An aspartate on a helix, its negative charge right beside a patch of hydrophobic side chains, marks this site on a ketosteroid isomerase-related protein from Actinomycetota. The binder is a nanobody, followed here through a ranked series of variants. Every structure is a prediction, and every effect on binding is computed from those models rather than measured.

Target: MDAVEIVRRSYEAFARGDMDAVVADMHDNIEWQQAQGLPHGGTYHGLAEVRRNVFDPLDRDWWSEFSALPDEFLDAGAEVVVLGRYRGTARQTGKRLDVPFVHVWSLRAGKAWRFRQFLDTRGWVEALAPNR

Starting nanobody: EVQLLESGGGLVQPGGSLRLSCAASGFGQFVMTLSWVRQAPGKGPEWVSAIYWKDGSTDYADSVKGRFTISRDNSKNTLYLQMNSLRAEDTAVYYCAKNWDRYTGDPVYRGQGTLVTVSS

In silico complex, binder last:
Amino acid sequence: MDAVEIVRRSYEAFARGDMDAVVADMHDNIEWQQAQGLPHGGTYHGLAEVRRNVFDPLDRDWWSEFSALPDEFLDAGAEVVVLGRYRGTARQTGKRLDVPFVHVWSLRAGKAWRFRQFLDTRGWVEALAPNR
Amino acid sequence: EVQLLESGGGLVQPGGSLRLSCAASGFGQFVMTLSWVRQAPGKGPEWVSAIYWKDGSTDYADSVKGRFTISRDNSKNTLYLQMNSLRAEDTAVYYCAKNWDRYTGDPVYRGQGTLVTVSS
């Protein structure tokens, strides 16, 4: 199975909320770099940290509606680069999330060992911020 | 495979009531929000109501507040919309949807819809 299809399946699984399927093609010791401008920005190691610190906050803390919508999958050899948009609605403010992202997946032996997230972090943070 | 299947639509007089159902399957534990959306003839989609799956909190469009109630039966993975005090303006095809973007009207998933006609 090619690297693009492996990565595409994770976005499809995320869209249906199947978190076991999202991580099925990730190494247990994955390095996950969440963009530093986000509230929980930083690097997390292993799937347990990723679930607790990256995925759980999405619905627990921030969003009533949230999608990671891929537009393009670029095969870059050992990496797959995904261009897309985050869209959603902030739970406490009702404000819209609508920001572009780039995700860089590094794969080895058909499994992702590193994920790096880049996005318009200002749009994300402003959606969560109360009106002045 | 993800499926959303709406039912319960029909013809009803103004002031009447209907209860819509949406059977949801193929979704995992990370569902967040399911929504009802409607599309009247000749108009674009209109968001109606949403329920947050984990804690059951709800939100409604101003046009339906006080008349419509969204709910969920967790044991049946079924979403409901109780519609009371129906008006002619409520005539539409009603869809349940996941990841509805209120600005673009582009859900990630929706069903085929169920028609509600409110007419004398």

Numbering runs sequentially along each chain, not by an antibody scheme. The aspartate is target D59, and the patch includes F14, M19, F55, L58 and F66. Of the nanobody's binding loops, CDR1 covers this patch, CDR2 meets target D59 and R91, and CDR3 stretches from target A15 to R87 and R96. All mutations are in the binder, and each round starts from the best design so far.

## Round 1: V108L

What does V108L do in CDR3, where the valine only grazes target A15, S67 and L69?

It is predicted to improve binding and is carried forward. The leucine rests against target A15, probably because its extra carbon closes a small gap. Elsewhere, binder N99 gains a hydrogen bond to the backbone of target F66, while binder F30 loses touch with target F55.

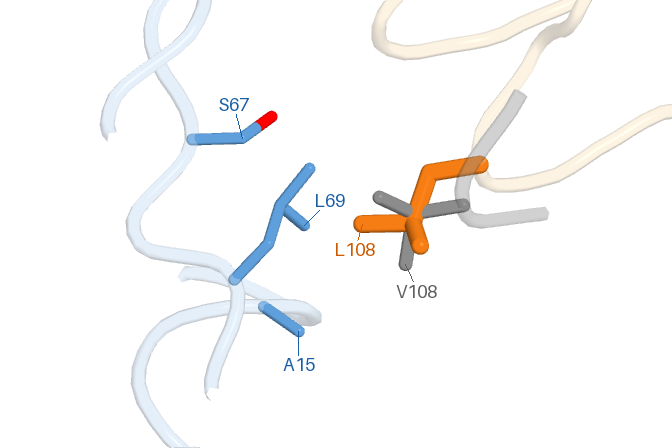
V108L beside target A15, S67 and L69, with the old side chain in gray, the new one in orange and target residues in blue. Dashes in these pictures mark polar contacts in a single prediction; the text goes by what most predictions agree on, which may be fewer bonds.

## Round 2: N99D, Y103W, Y109P

How does CDR3 respond to N99D, Y103W and Y109P together? N99 hydrogen-bonds with target E65, F66 and S67, Y103 lies against target R96, and Y109 against target A15.

The variant ranks far lower, and the prediction cannot place it reliably. Aspartate may be repelled by target E65, or proline may distort the loop, but the effects cannot be separated.

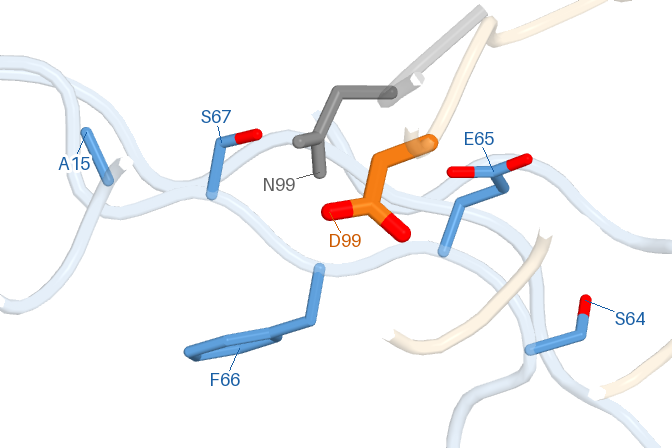
N99D laid onto the earlier design's pose, near target E65, F66 and S67.

## Round 3: M32F, T33R, T104W

What comes of the larger side chains in M32F, T33R and T104W? M32 touches target L58, D59 and the strand from S64 to F66. T33 hydrogen-bonds to the backbone of target S64 and touches E65, while T104 skims target R96.

Computed binding goes down sharply. F32 meets target F14, L58, D59 and F66, R33 forms a salt bridge with target E65, and W104 leans on target R87 and D98. These plausible contacts do not explain the drop.

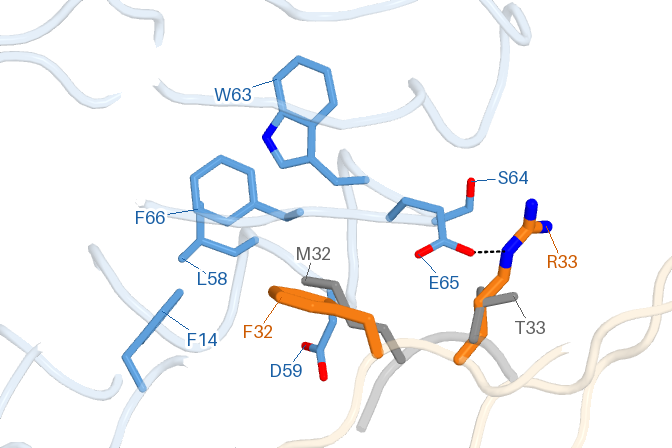
M32F and T33R among target F14, L58, D59, S64, E65 and F66.

## Round 4: G26Y

Binder G26, in CDR1, makes only faint contact with target R16. What happens when G26Y gives it a ring?

Predicted affinity falls steeply, and no dependable pose emerges. Glycine allows backbone shapes that other residues resist, so the loop may need that freedom, or may simply lack room for tyrosine.

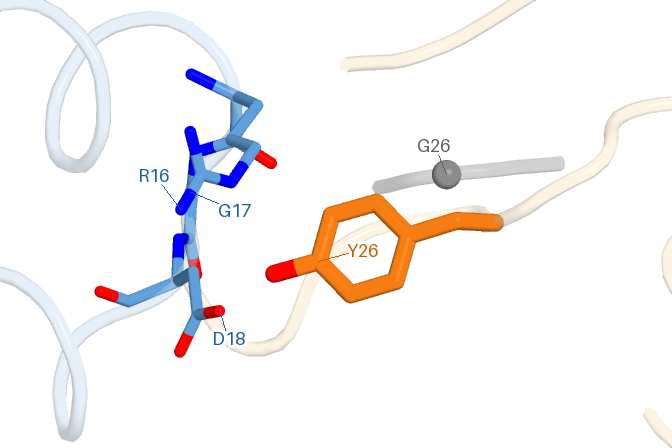
G26Y overlaid on the earlier design's pose, with target R16, G17 and D18.

## Round 5: D101Y

How does D101Y fare, exchanging a CDR3 salt bridge with target R96 for an aromatic side chain?

It scores far below the best design so far, and its position on the target is uncertain. Tyrosine can stack against arginine, but this positively charged corner of the target seems to prefer an acid at binder position 101.

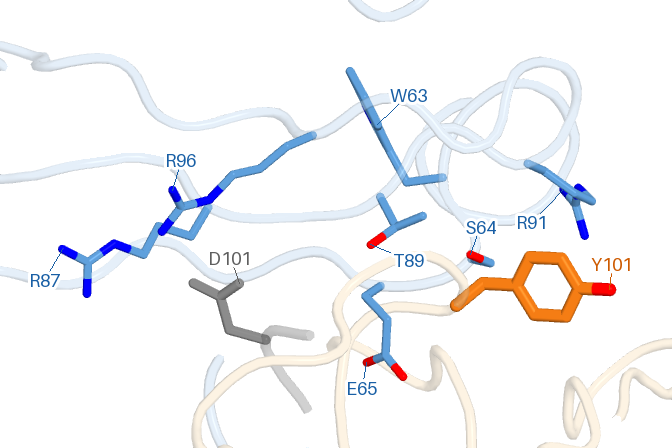
D101Y placed on the earlier design's pose, near target R87, R91 and R96.

## Round 6: F27I, F30L, Y52T

What follows when F27I, F30L and Y52T replace aromatic rings? F27 lies along target R16, and F30 sits among target F14, G17, M19, L58 and D59. Y52 presses against target D59 and R91, hydrogen-bonding to R91 and to the D59 backbone.

The set is predicted to impair binding. I27 hardly reaches target R16, L30 keeps target F14, M19 and D59 but loses L58, and T52 retains only the bond to target R91. Binder G28 also loses its backbone bond to target R16. The smaller side chains probably fill the interface less well, though none can be blamed alone.

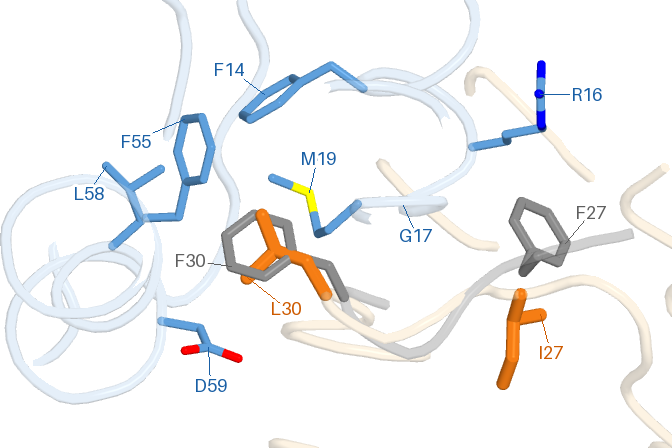
F30L and F27I with target F14, R16, G17, M19, L58 and D59.

## Round 7: Y52R

Binder Y52, in CDR2, links the backbone of target D59 with target R91. What does a positive charge do here, as in Y52R?

Predicted affinity rises sharply, and Y52R joins V108L in the best design so far. The arginine keeps the hydrogen bond to the backbone of target D59 and adds a salt bridge to its side chain. That pairing likely outweighs the cost of sitting near target R91, which is also positive.

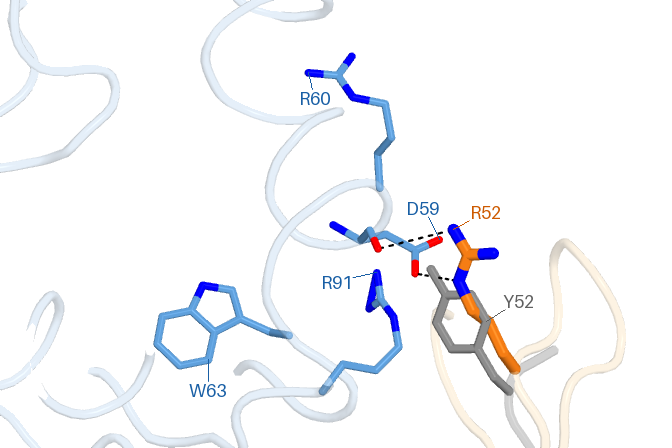
Y52R beside target D59, R60, W63 and R91.

## Round 8: R52T

What does R52T do, putting a short polar side chain in place of the arginine paired with target D59?

This variant ranks much lower. Threonine merely brushes target R91 and makes no contact with D59. Any relief from charge repulsion appears small next to the loss of the salt bridge and hydrogen bond.

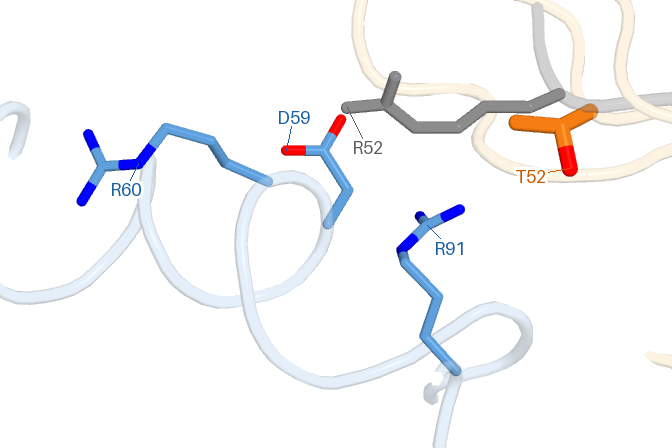
R52T with target D59, R60 and R91.

## Round 9: F30T, M32Y, L108F

How do F30T, M32Y and L108F work together? At this stage F30 contacts target G17, M19, F55 and D59, M32 touches target D59, W63 and F66, and L108 rests on target A15.

They are predicted to impair binding severely, leaving no trustworthy pose. Taking the binder's F30 ring off the hydrophobic patch is a reasonable suspect, but that mutation is not tested alone.

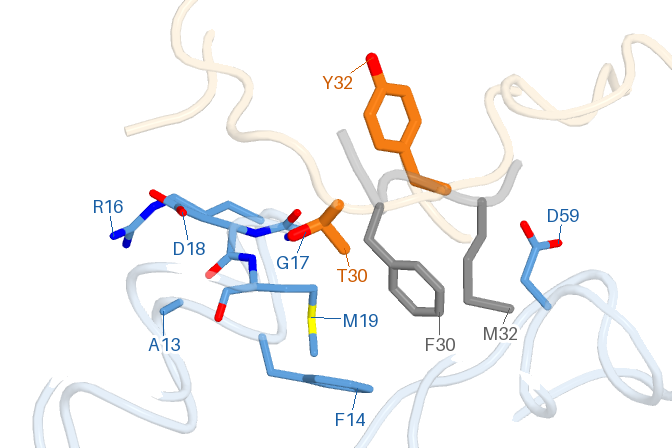
F30T and M32Y superimposed on the earlier design's pose, near target F14, G17, M19 and D59.

## Round 10: T104D

Binder T104 is just within reach of target R96. What happens when T104D puts an acid there?

Computed binding goes down a long way, even though D104 forms salt bridges with target R87 and R96. Meanwhile, binder N99 and W100 lose their backbone hydrogen bonds to target E65. The new attraction may pull CDR3 out of line with the target strand.

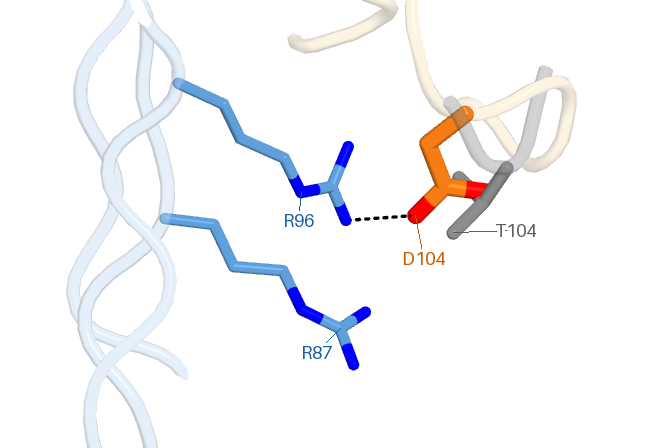
T104D facing target R87 and R96.

## Round 11: R102I

What is the effect of R102I, at a CDR3 arginine that only brushes target T89?

The result scores well below the best design so far. Isoleucine grazes target T89 and G94, and the contacts offer no explanation for so large a loss.

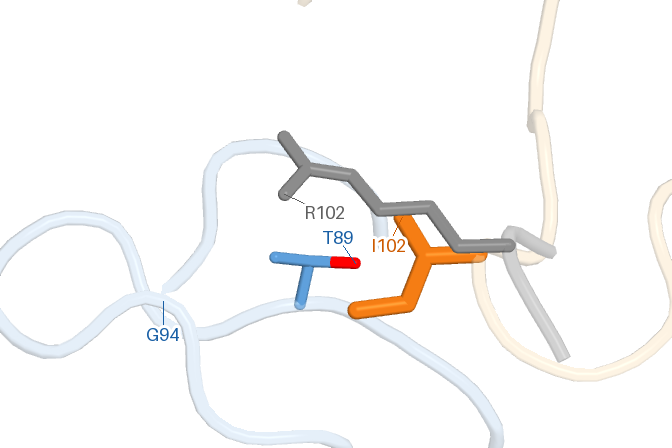
R102I next to target T89 and G94.

## Round 12: K98V

At the base of CDR3, binder K98 hydrogen-bonds to the backbone of target A15. How does K98V compare?

Predicted affinity falls heavily, and the complex cannot be modelled with confidence. Valine has neither lysine's reach nor its amino group, so the mutation probably removes a tether to the target helix.

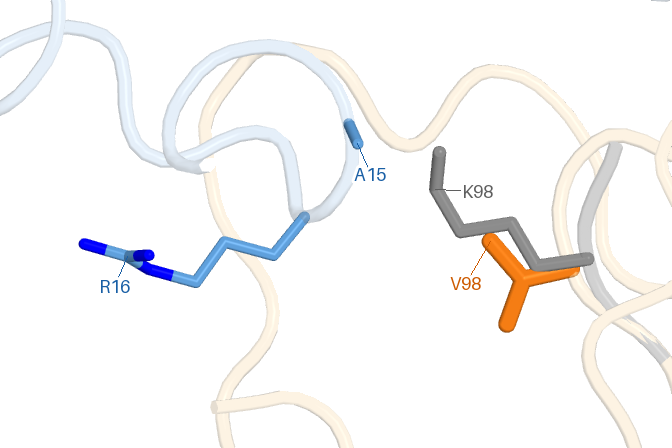
K98V laid onto the earlier design's pose, with target A15 and R16.

## Round 13: M32Y

What does M32Y do on its own, at the methionine lying against target D59, W63 and F66?

It ranks lower. The tyrosine finds no lasting contact, and neighboring binder V31 instead meets target D59, E65 and F66. The rigid ring may not fit where flexible methionine does, making the loop rearrange. The loss is milder than in round 9, suggesting that F30T, L108F or both contribute there.

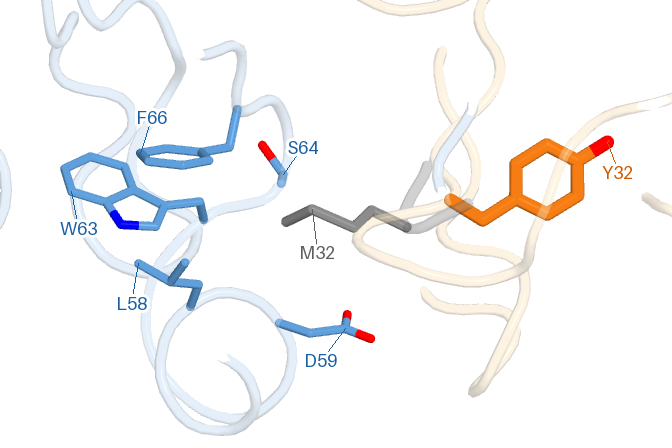
M32Y with target L58, D59, W63, S64 and F66.

## Round 14: F27E

The ring of binder F27 lies along target R16. What happens when F27E offers that arginine an opposite charge?

Computed binding drops greatly, with no reliable placement on the target. The ring may supply a flat surface for the arginine or help shape CDR1, and glutamate would do neither job well. The faint contact made by isoleucine in round 6 fits this reading.

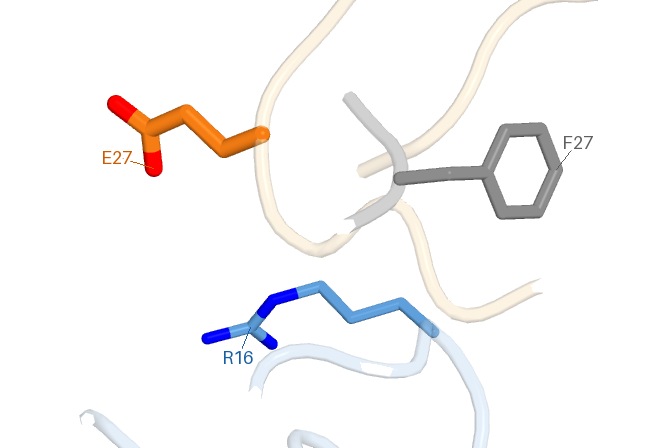
F27E overlaid on the earlier design's pose, beside target R16.

## Round 15: Q29D, V31L, T33N

How does CDR1 respond to Q29D, V31L and T33N? Q29 shares a backbone hydrogen bond with target G17, which V31 scarcely touches. T33 bonds to the backbone of target S64 and rests on E65.

Computed binding goes up, and all three mutations are carried forward. D29 and N33 preserve those hydrogen bonds. L31 settles against target F14, D59 and F66, and its backbone hydrogen-bonds to D59. Binder M32 gives up its contacts, while binder K54 gains a salt bridge with target D59. Leucine taking over this surface may explain the gain, though no variant isolates it.

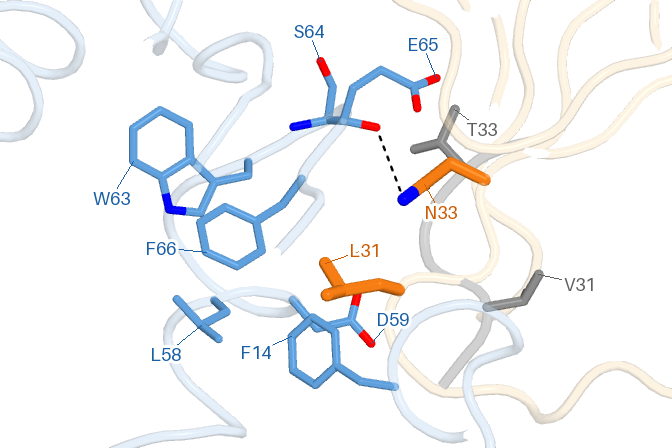
V31L and T33N among target F14, D59, S64, E65 and F66.

## Round 16: R52L

Binder R52 still pairs with target D59, close to target R91. What does the hydrophobic swap R52L do?

It is predicted to impair binding. Leucine lies against target S64 and R91, and binder D55 gains a salt bridge with that arginine. These contacts apparently do not make up for the lost bonds to target D59.

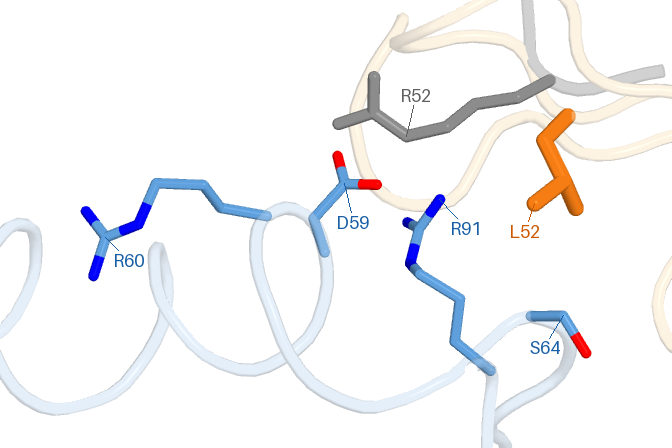
R52L near target D59, R60, S64 and R91.

## What the predictions favor

The best design overall comes from round 15 and carries Q29D, V31L, T33N, Y52R and V108L. It ranks far higher than the start, and its interface is predicted with confidence.

Its sequence: EVQLLESGGGLVQPGGSLRLSCAASGFGDFLMNLSWVRQAPGKGPEWVSAIRWKDGSTDYADSVKGRFTISRDNSKNTLYLQMNSLRAEDTAVYYCAKNWDRYTGDPLYRGQGTLVTVSS

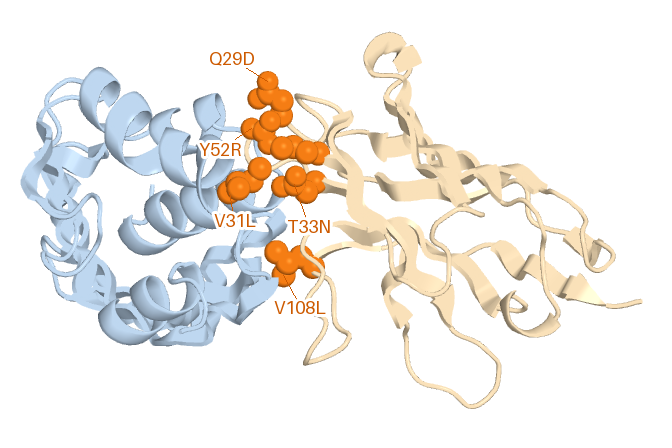
The whole final complex, with the target in pale blue, the binder in pale orange and the side chains that differ from the start as orange spheres.

The predictions favor a binder that meets target D59 with positive charge and covers the hydrophobic patch beside it. In CDR2, that means arginine at position 52, ahead of tyrosine, threonine or leucine, with K54 alongside. In CDR1, F30 and L31 cover the patch and F27 lays a ring along target R16. The backbone of binder residues 28 to 30 bonds to target R16 and G17, and a small polar residue at binder position 33 reaches the backbone of target S64.

In CDR3, the favored design keeps K98 for the backbone of target A15, N99 and W100 for hydrogen bonds along target E65 to S67, and the acid D101 for target R87 and R96. Leucine is preferred to valine at binder position 108.

The predictions argue against tyrosine at binder positions 26, 32 and 101, and against acids at 27 and 104, however inviting the nearby target arginines look. They also call for care with lightly engaged residues: binder G26, R102 and T104 hardly touch the target, yet the single mutation tried at each sharply lowers computed binding.